The target was a YCII-related domain-containing protein from Flavobacteriaceae, possibly a single domain of the full protein. Its binding site spanned helices, strands and loops, and mixed aromatic and aliphatic side chains with charged ones.

Target sequence: MRKLILLLLFPFLISAQDNAENKSQFVALYTVGNLWDKDKEPQNQPYFKEHSAFLSKLRKEETITLGARFSDTGMIVLKATDLQSAKALLHQDVAIQNGLFTVEVHPFLPFYRGCLE

The starting design was a helical minibinder of 77 residues: SEEERRAEIERLERRALRIGRRARRTSSKAELRRLRRRLLETYDELKKVARKHIGYAFFFGFVQDDQLDFIEEKLRQ

Here is the predicted structure of the unmutated complex.
Amino acid sequence: MRKLILLLLFPFLISAQDNAENKSQFVALYTVGNLWDKDKEPQNQPYFKEHSAFLSKLRKEETITLGARFSDTGMIVLKATDLQSAKALLHQDVAIQNGLFTVEVHPFLPFYRGCLE
Amino acid sequence: SEEERRAEIERLERRALRIGRRARRTSSKAELRRLRRRLLETYDELKKVARKHIGYAFFFGFVQDDQLDFIEEKLRQ
């Protein structure tokens, strides 16, 4: 008996699945905060560039898995170990700290798997 | 009207997203340079139409930087 190729692949598949299940998903909803000046264009708001760079960094790190807007609300979905970690991460954004935007964060449990083209 | 303005903003946002998708599919540097120009033109028009519209803020700052960074990186390859 010399065919053990199937046994060699089994542990490899288990390890890959465990890594995929180490983080949960959370939705974050952004609205303008008290610092927002309705008489200024977005790029001229205080901390707007820092906000944009912060989210871009998270997207490039693949922490953000989905981004959208609807009406006057910005939305992202992100990976984190728990709700408090997700909140803490997003509050590193100086735009949140200084009230340019407010953010609410909730567990995100998708139940239809689709493709957003 | 405000509804017409919101519709025009959404049209331009969809155009920017289409440009980004095409940029992901091409390896032609000449096409990437044309797409970058079209993208910048689209964002210039978005800026004019949207101006101070709150909903645009969530598209403009995030999506524009990501699309431009992607194209610039691909041109350097």

All structures and binding effects described here were predicted by computation, and none was measured. Each candidate was made from the best design so far, called the reference, and compared with it.

Changing binder Ile54 to His, at the start of helix 3, gave a predicted loss. Isoleucine had rested against target Val32 and Asp72, whereas histidine lay against Val32 and Trp36. The binder's Gly55 and Phe58 also lost touch with Asp72, suggesting that the polar ring seated this end of the helix less well. Ile54 was kept.

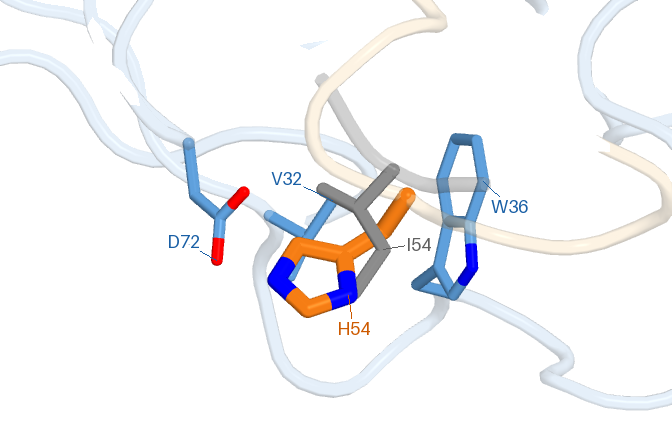
Binder Ile54 to His beside target Val32, Trp36 and Asp72, with the old side chain gray, the new one orange and target residues blue. Here and below, any dashes link polar atoms that lie close in one sampled model; a bond that most other predictions lack is treated as absent in the text.

Changing Phe60 to Arg, in helix 3, gave a predicted gain. Phenylalanine had contacted target Gln43 and Phe48, and arginine kept only Phe48, an aromatic partner that can suit its long chain and flat, charged tip. Elsewhere, the backbone of binder Gly55 gained a hydrogen bond to target Arg69, while binder Arg51 lost its salt bridge to target Glu41. The benefit may therefore have been partly indirect. This candidate became the reference.

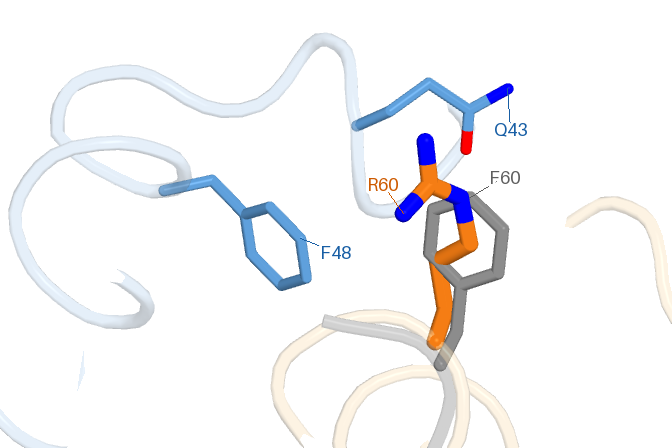
Binder Phe60 to Arg, with target Gln43 and Phe48.

Gly61 to Ala together with Phe70 to Glu, both in helix 3, produced a better predicted binder. Ala61 preserved a backbone hydrogen bond to target Ser52 and added packing against target Phe48; alanine also generally favors a helix more than glycine does. Glu70 formed a salt bridge with target Arg59, where phenylalanine had lacked a steady partner. Either substitution could have helped, and both were carried forward.

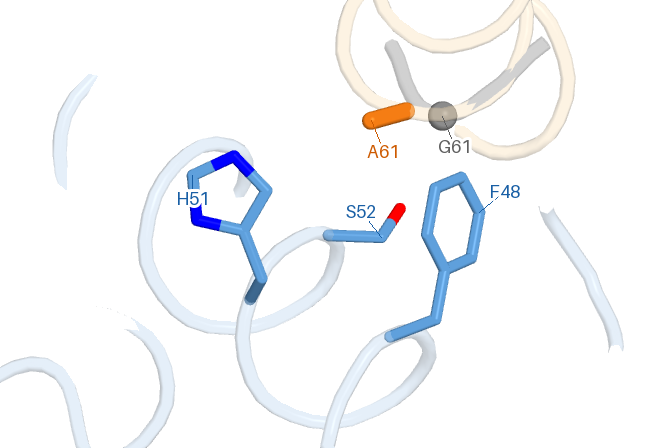
Binder Gly61 to Ala, with target Phe48, His51 and Ser52.

With Lys52 to Gly, in the loop before helix 3, and Arg60 to Phe, predicted affinity was lower. Lysine had lain against target Asp39 and Glu41 and hydrogen-bonded to the Asp39 backbone, but glycine made no lasting contact. Phe60 regained target Gln43, yet it had already compared poorly with arginine, so the loss could not be assigned to the loop alone. Neither substitution was retained.

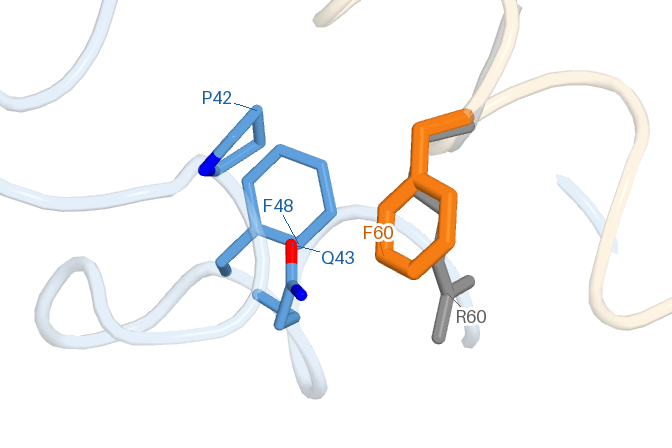
Binder Arg60 to Phe, with target Pro42, Gln43 and Phe48.

In helix 1, Glu10 to Gln and Glu13 to Trp brought a large predicted loss. Glu13 had formed a salt bridge with target Arg69, which Glu10 only grazed. The candidate could not be placed reliably on the target, so its contacts were unknown, although removing negative charge near the arginine was a plausible cause. The reference stood.

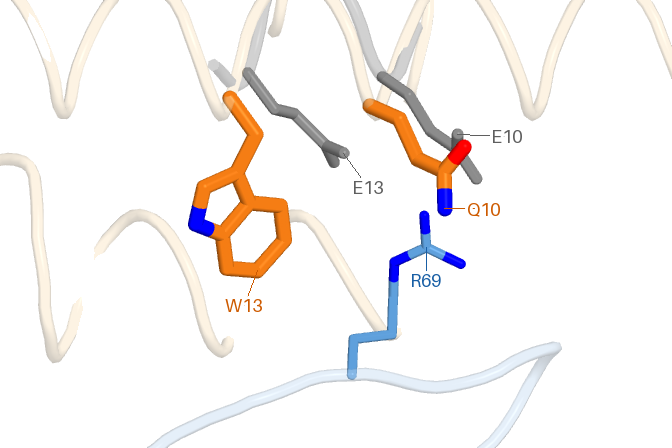
Binder Glu13 to Trp and Glu10 to Gln, with target Arg69.

Lys47 to Arg in helix 2, combined with Phe62 to Ala in helix 3, was predicted to stabilize the complex. Either residue at position 47 merely brushed target Glu41 and Gln43. Phe62 had packed against target Leu55, Gly74 and Ile76, while alanine scarcely reached Leu55. Nearby, binder Phe58 exchanged contact with target Arg69 for Thr31. Removing a bulky ring may have let the helix settle differently, but the contacts did not clearly explain the gain. Both substitutions entered the reference.

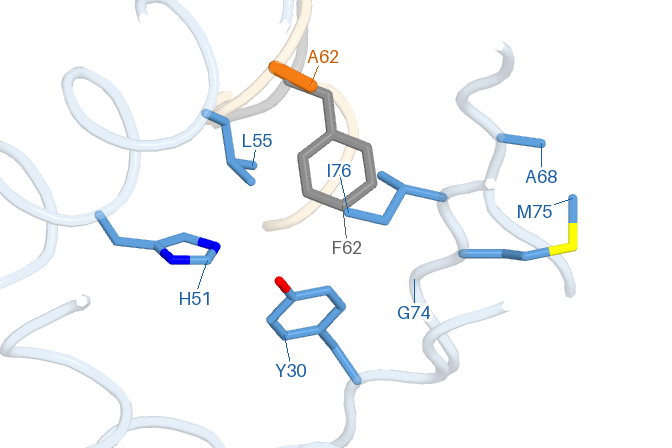
Binder Phe62 to Ala, with target residues including Leu55, Gly74 and Ile76.

The candidate carrying Ile54 to Glu and Arg60 to Phe was a far poorer predicted binder. Glu54 still touched target Val32 and Trp36 but no longer Asp72, and binder Gly55 lost its backbone hydrogen bonds to target Arg69 and Asp72. A carboxylate probably fitted badly between nonpolar groups and another acid. Phe60, now against target Pro42 as well as Phe48, may have added to the cost. The pair was set aside.

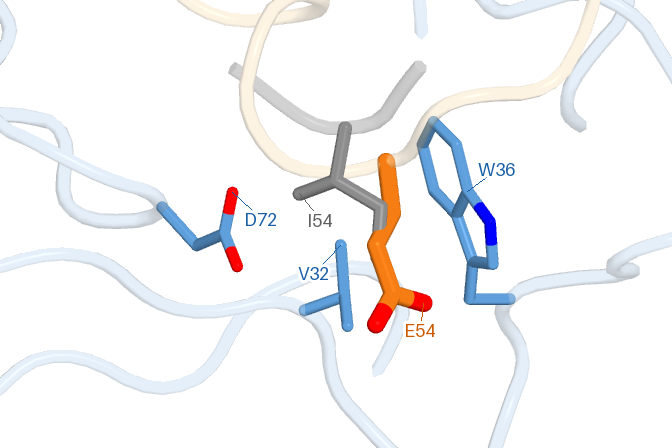
Binder Ile54 to Glu, with target Val32, Trp36 and Asp72.

Gly55 to Asn with Phe58 to Lys, both in helix 3, was predicted to diminish binding greatly. The Phe58 ring had occupied a pocket formed by target Tyr30, Thr31, Asp72, Thr73, Gly74 and Phe101. Lysine would bring charge into that partly aromatic space, and asparagine would add bulk where the binder backbone approached the target. No dependable arrangement of the complex emerged to test either explanation, and the reference was unchanged.

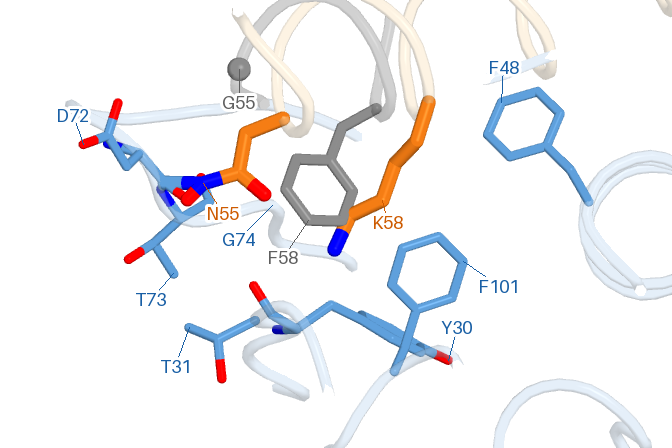
Binder Phe58 to Lys and Gly55 to Asn, with target residues including Tyr30, Asp72 and Phe101.

Shortening Glu70 to Asp left predicted affinity about the same. Aspartate maintained the salt bridge with target Arg59, suggesting that either length of acid could serve here. Binder Arg60 gained a hydrogen bond to target Gln43 without evident benefit, and Glu70 stayed.

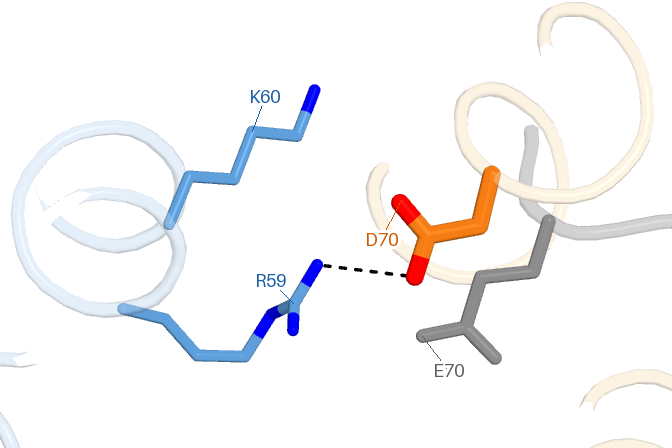
Binder Glu70 to Asp, with target Arg59 and Lys60.

When Glu13 to Arg was paired with Arg47 to Ala, predicted affinity was much lower. The binder's position became too uncertain to assign contacts. Since Arg47 had been marginal to the interface, the likelier cause was the charge reversal facing target Arg69, which would replace attraction with repulsion. The effects were not separated, and both substitutions were dropped.

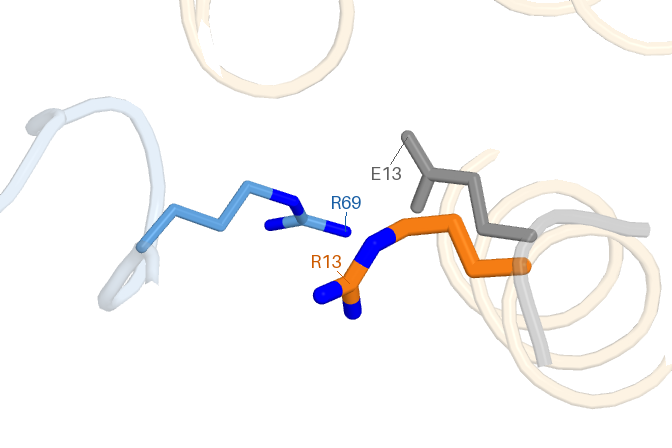
Binder Glu13 to Arg, with target Arg69.

Lys52 to Asn and Ala61 to Tyr were together predicted to destabilize the complex severely. Asn52 traded the lysine's contacts with target Asp39, Lys40 and Glu41 for Lys38. Tyrosine kept the alanine's partners and also reached target His51, Leu55 and Phe101, but binder Ile54 parted from target Trp36, and binder Phe58 from target Thr31. The large ring may have made its contacts at its neighbors' expense. This candidate was not adopted.

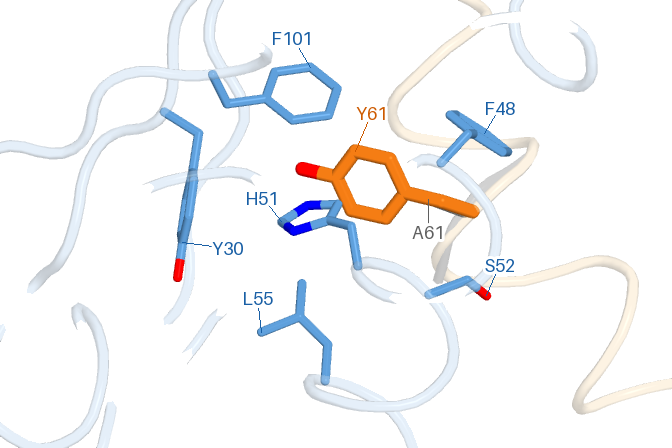
Binder Ala61 to Tyr, with target residues including Phe48, His51, Ser52 and Leu55.

Ile54 to His, tried again in the current reference, gave a large predicted loss. Histidine touched target Val32, Trp36 and Asp72, just as isoleucine did. However, binder Phe58 shifted from target Thr31, Asp72 and Thr73 toward Leu55 and Met75. As before, the branched, nonpolar isoleucine seemed to help position its neighbors, and it was retained.

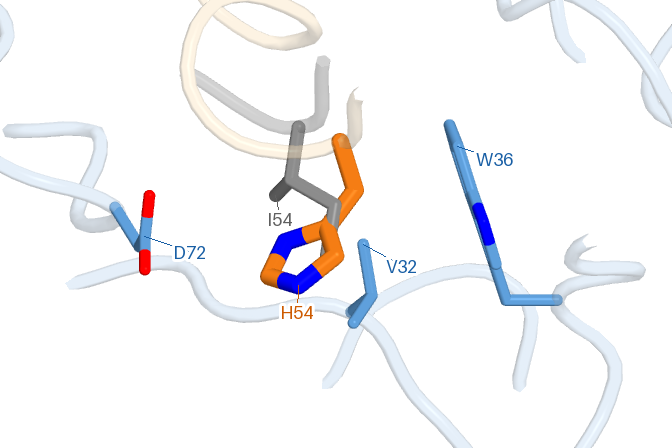
Binder Ile54 to His, with target Val32, Trp36 and Asp72.

Substituting Ala57 to Glu and Phe58 to Asn in helix 3 made a much poorer predicted binder. Ala57 had nestled against target Trp36 and Pro42, near the Phe58 pocket. Charged and polar replacements presumably matched these surfaces badly, although no trustworthy bound structure was obtained and neither could be blamed individually. Both were discarded.

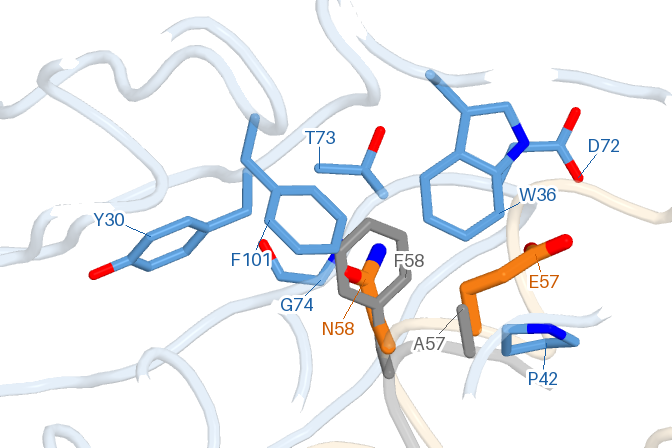
Binder Phe58 to Asn and Ala57 to Glu, with target residues including Tyr30, Trp36, Pro42 and Phe101.

Glu13 to Met, made alone, was predicted to diminish binding sharply. Methionine lay against target Arg69 but could not form a salt bridge. Binder Phe58 also shifted, and binder Arg21 lost its salt bridge to target Glu117. Taken with the tryptophan and arginine candidates, this suggested that position 13 needed negative charge as well as contact. Glutamate remained.

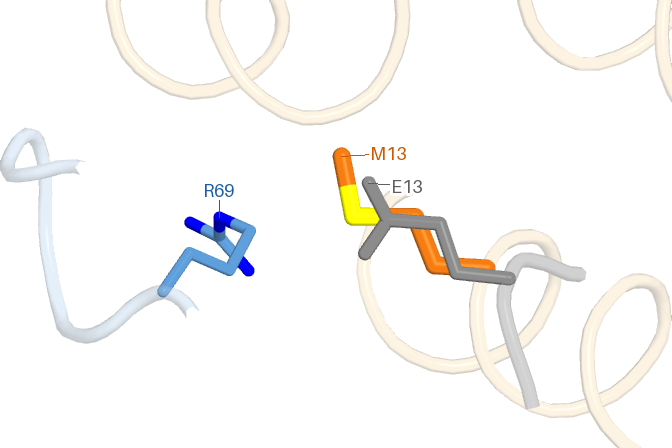
Binder Glu13 to Met, with target Arg69.

Combining Gly55 to Lys with Phe58 to Gln led to far lower predicted affinity. Lys55 formed a salt bridge with target Asp72 and a hydrogen bond to the target Ser71 backbone, but brought its positive charge close to target Arg69. Gln58 hydrogen-bonded to the Asp72 backbone while giving up the target's aromatic Tyr30 and Phe101. The new polar bonds apparently could not offset the repulsion, the lost packing or both, and the reference held.

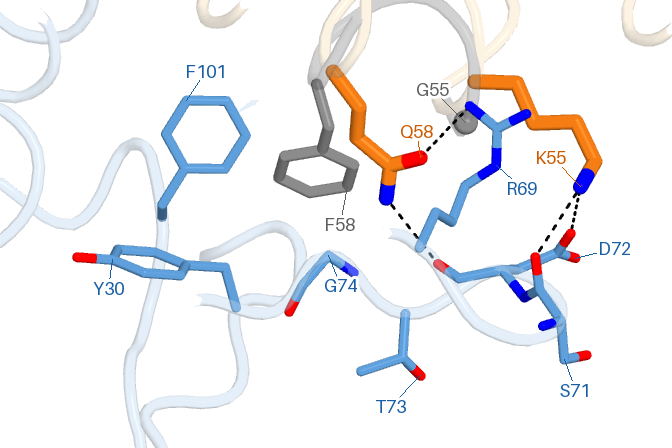
Binder Phe58 to Gln and Gly55 to Lys, with target residues including Tyr30, Arg69, Asp72 and Phe101.

Lys52 to Asn on its own made no appreciable difference to predicted binding. A hydrogen bond to the target Lys38 backbone replaced the one to Asp39, and the lysine's packing was lost at little apparent cost. This tolerance pointed to Tyr61 as the main liability in the earlier pair. Lys52 was left in place.

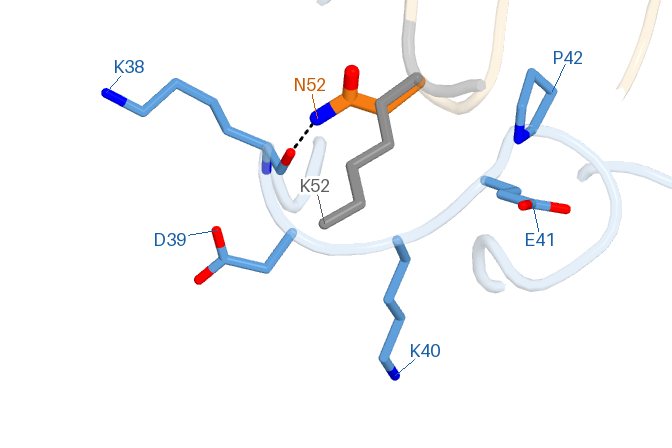
Binder Lys52 to Asn, with target Lys38, Asp39, Lys40, Glu41 and Pro42.

The best design overall carried Lys47 to Arg, Phe60 to Arg, Gly61 to Ala, Phe62 to Ala and Phe70 to Glu. Its predicted affinity was far higher than that of the start, and its interface was modelled with confidence.

Final sequence: SEEERRAEIERLERRALRIGRRARRTSSKAELRRLRRRLLETYDELRKVARKHIGYAFFRAAVQDDQLDEIEEKLRQ

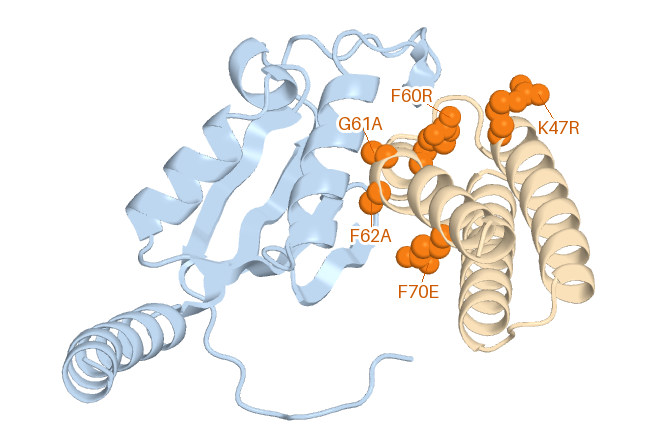
The whole final complex, with the target pale blue, the binder pale orange and side chains that differ from the start as orange spheres.

Against this target, the predictions favored an interface carried by binder helix 3: a branched, nonpolar Ile54 against target Val32 and Trp36, and an aromatic Phe58 beside target Tyr30 and Phe101. Small residues at binder positions 55, 57, 61 and 62 accompanied these anchors, though the evidence for them, and for Phe58, came from paired substitutions. Arginine was preferred to phenylalanine at position 60, next to target Phe48.

Around this core, the predictions favored an acid at binder position 13 facing target Arg69, accepted either acid at position 70 facing target Arg59, and allowed lysine or asparagine at position 52. They disfavored removing the charge at 13, placing polar side chains at 54 or 58, and putting a bulky ring at 61, even when the replacement made new contacts.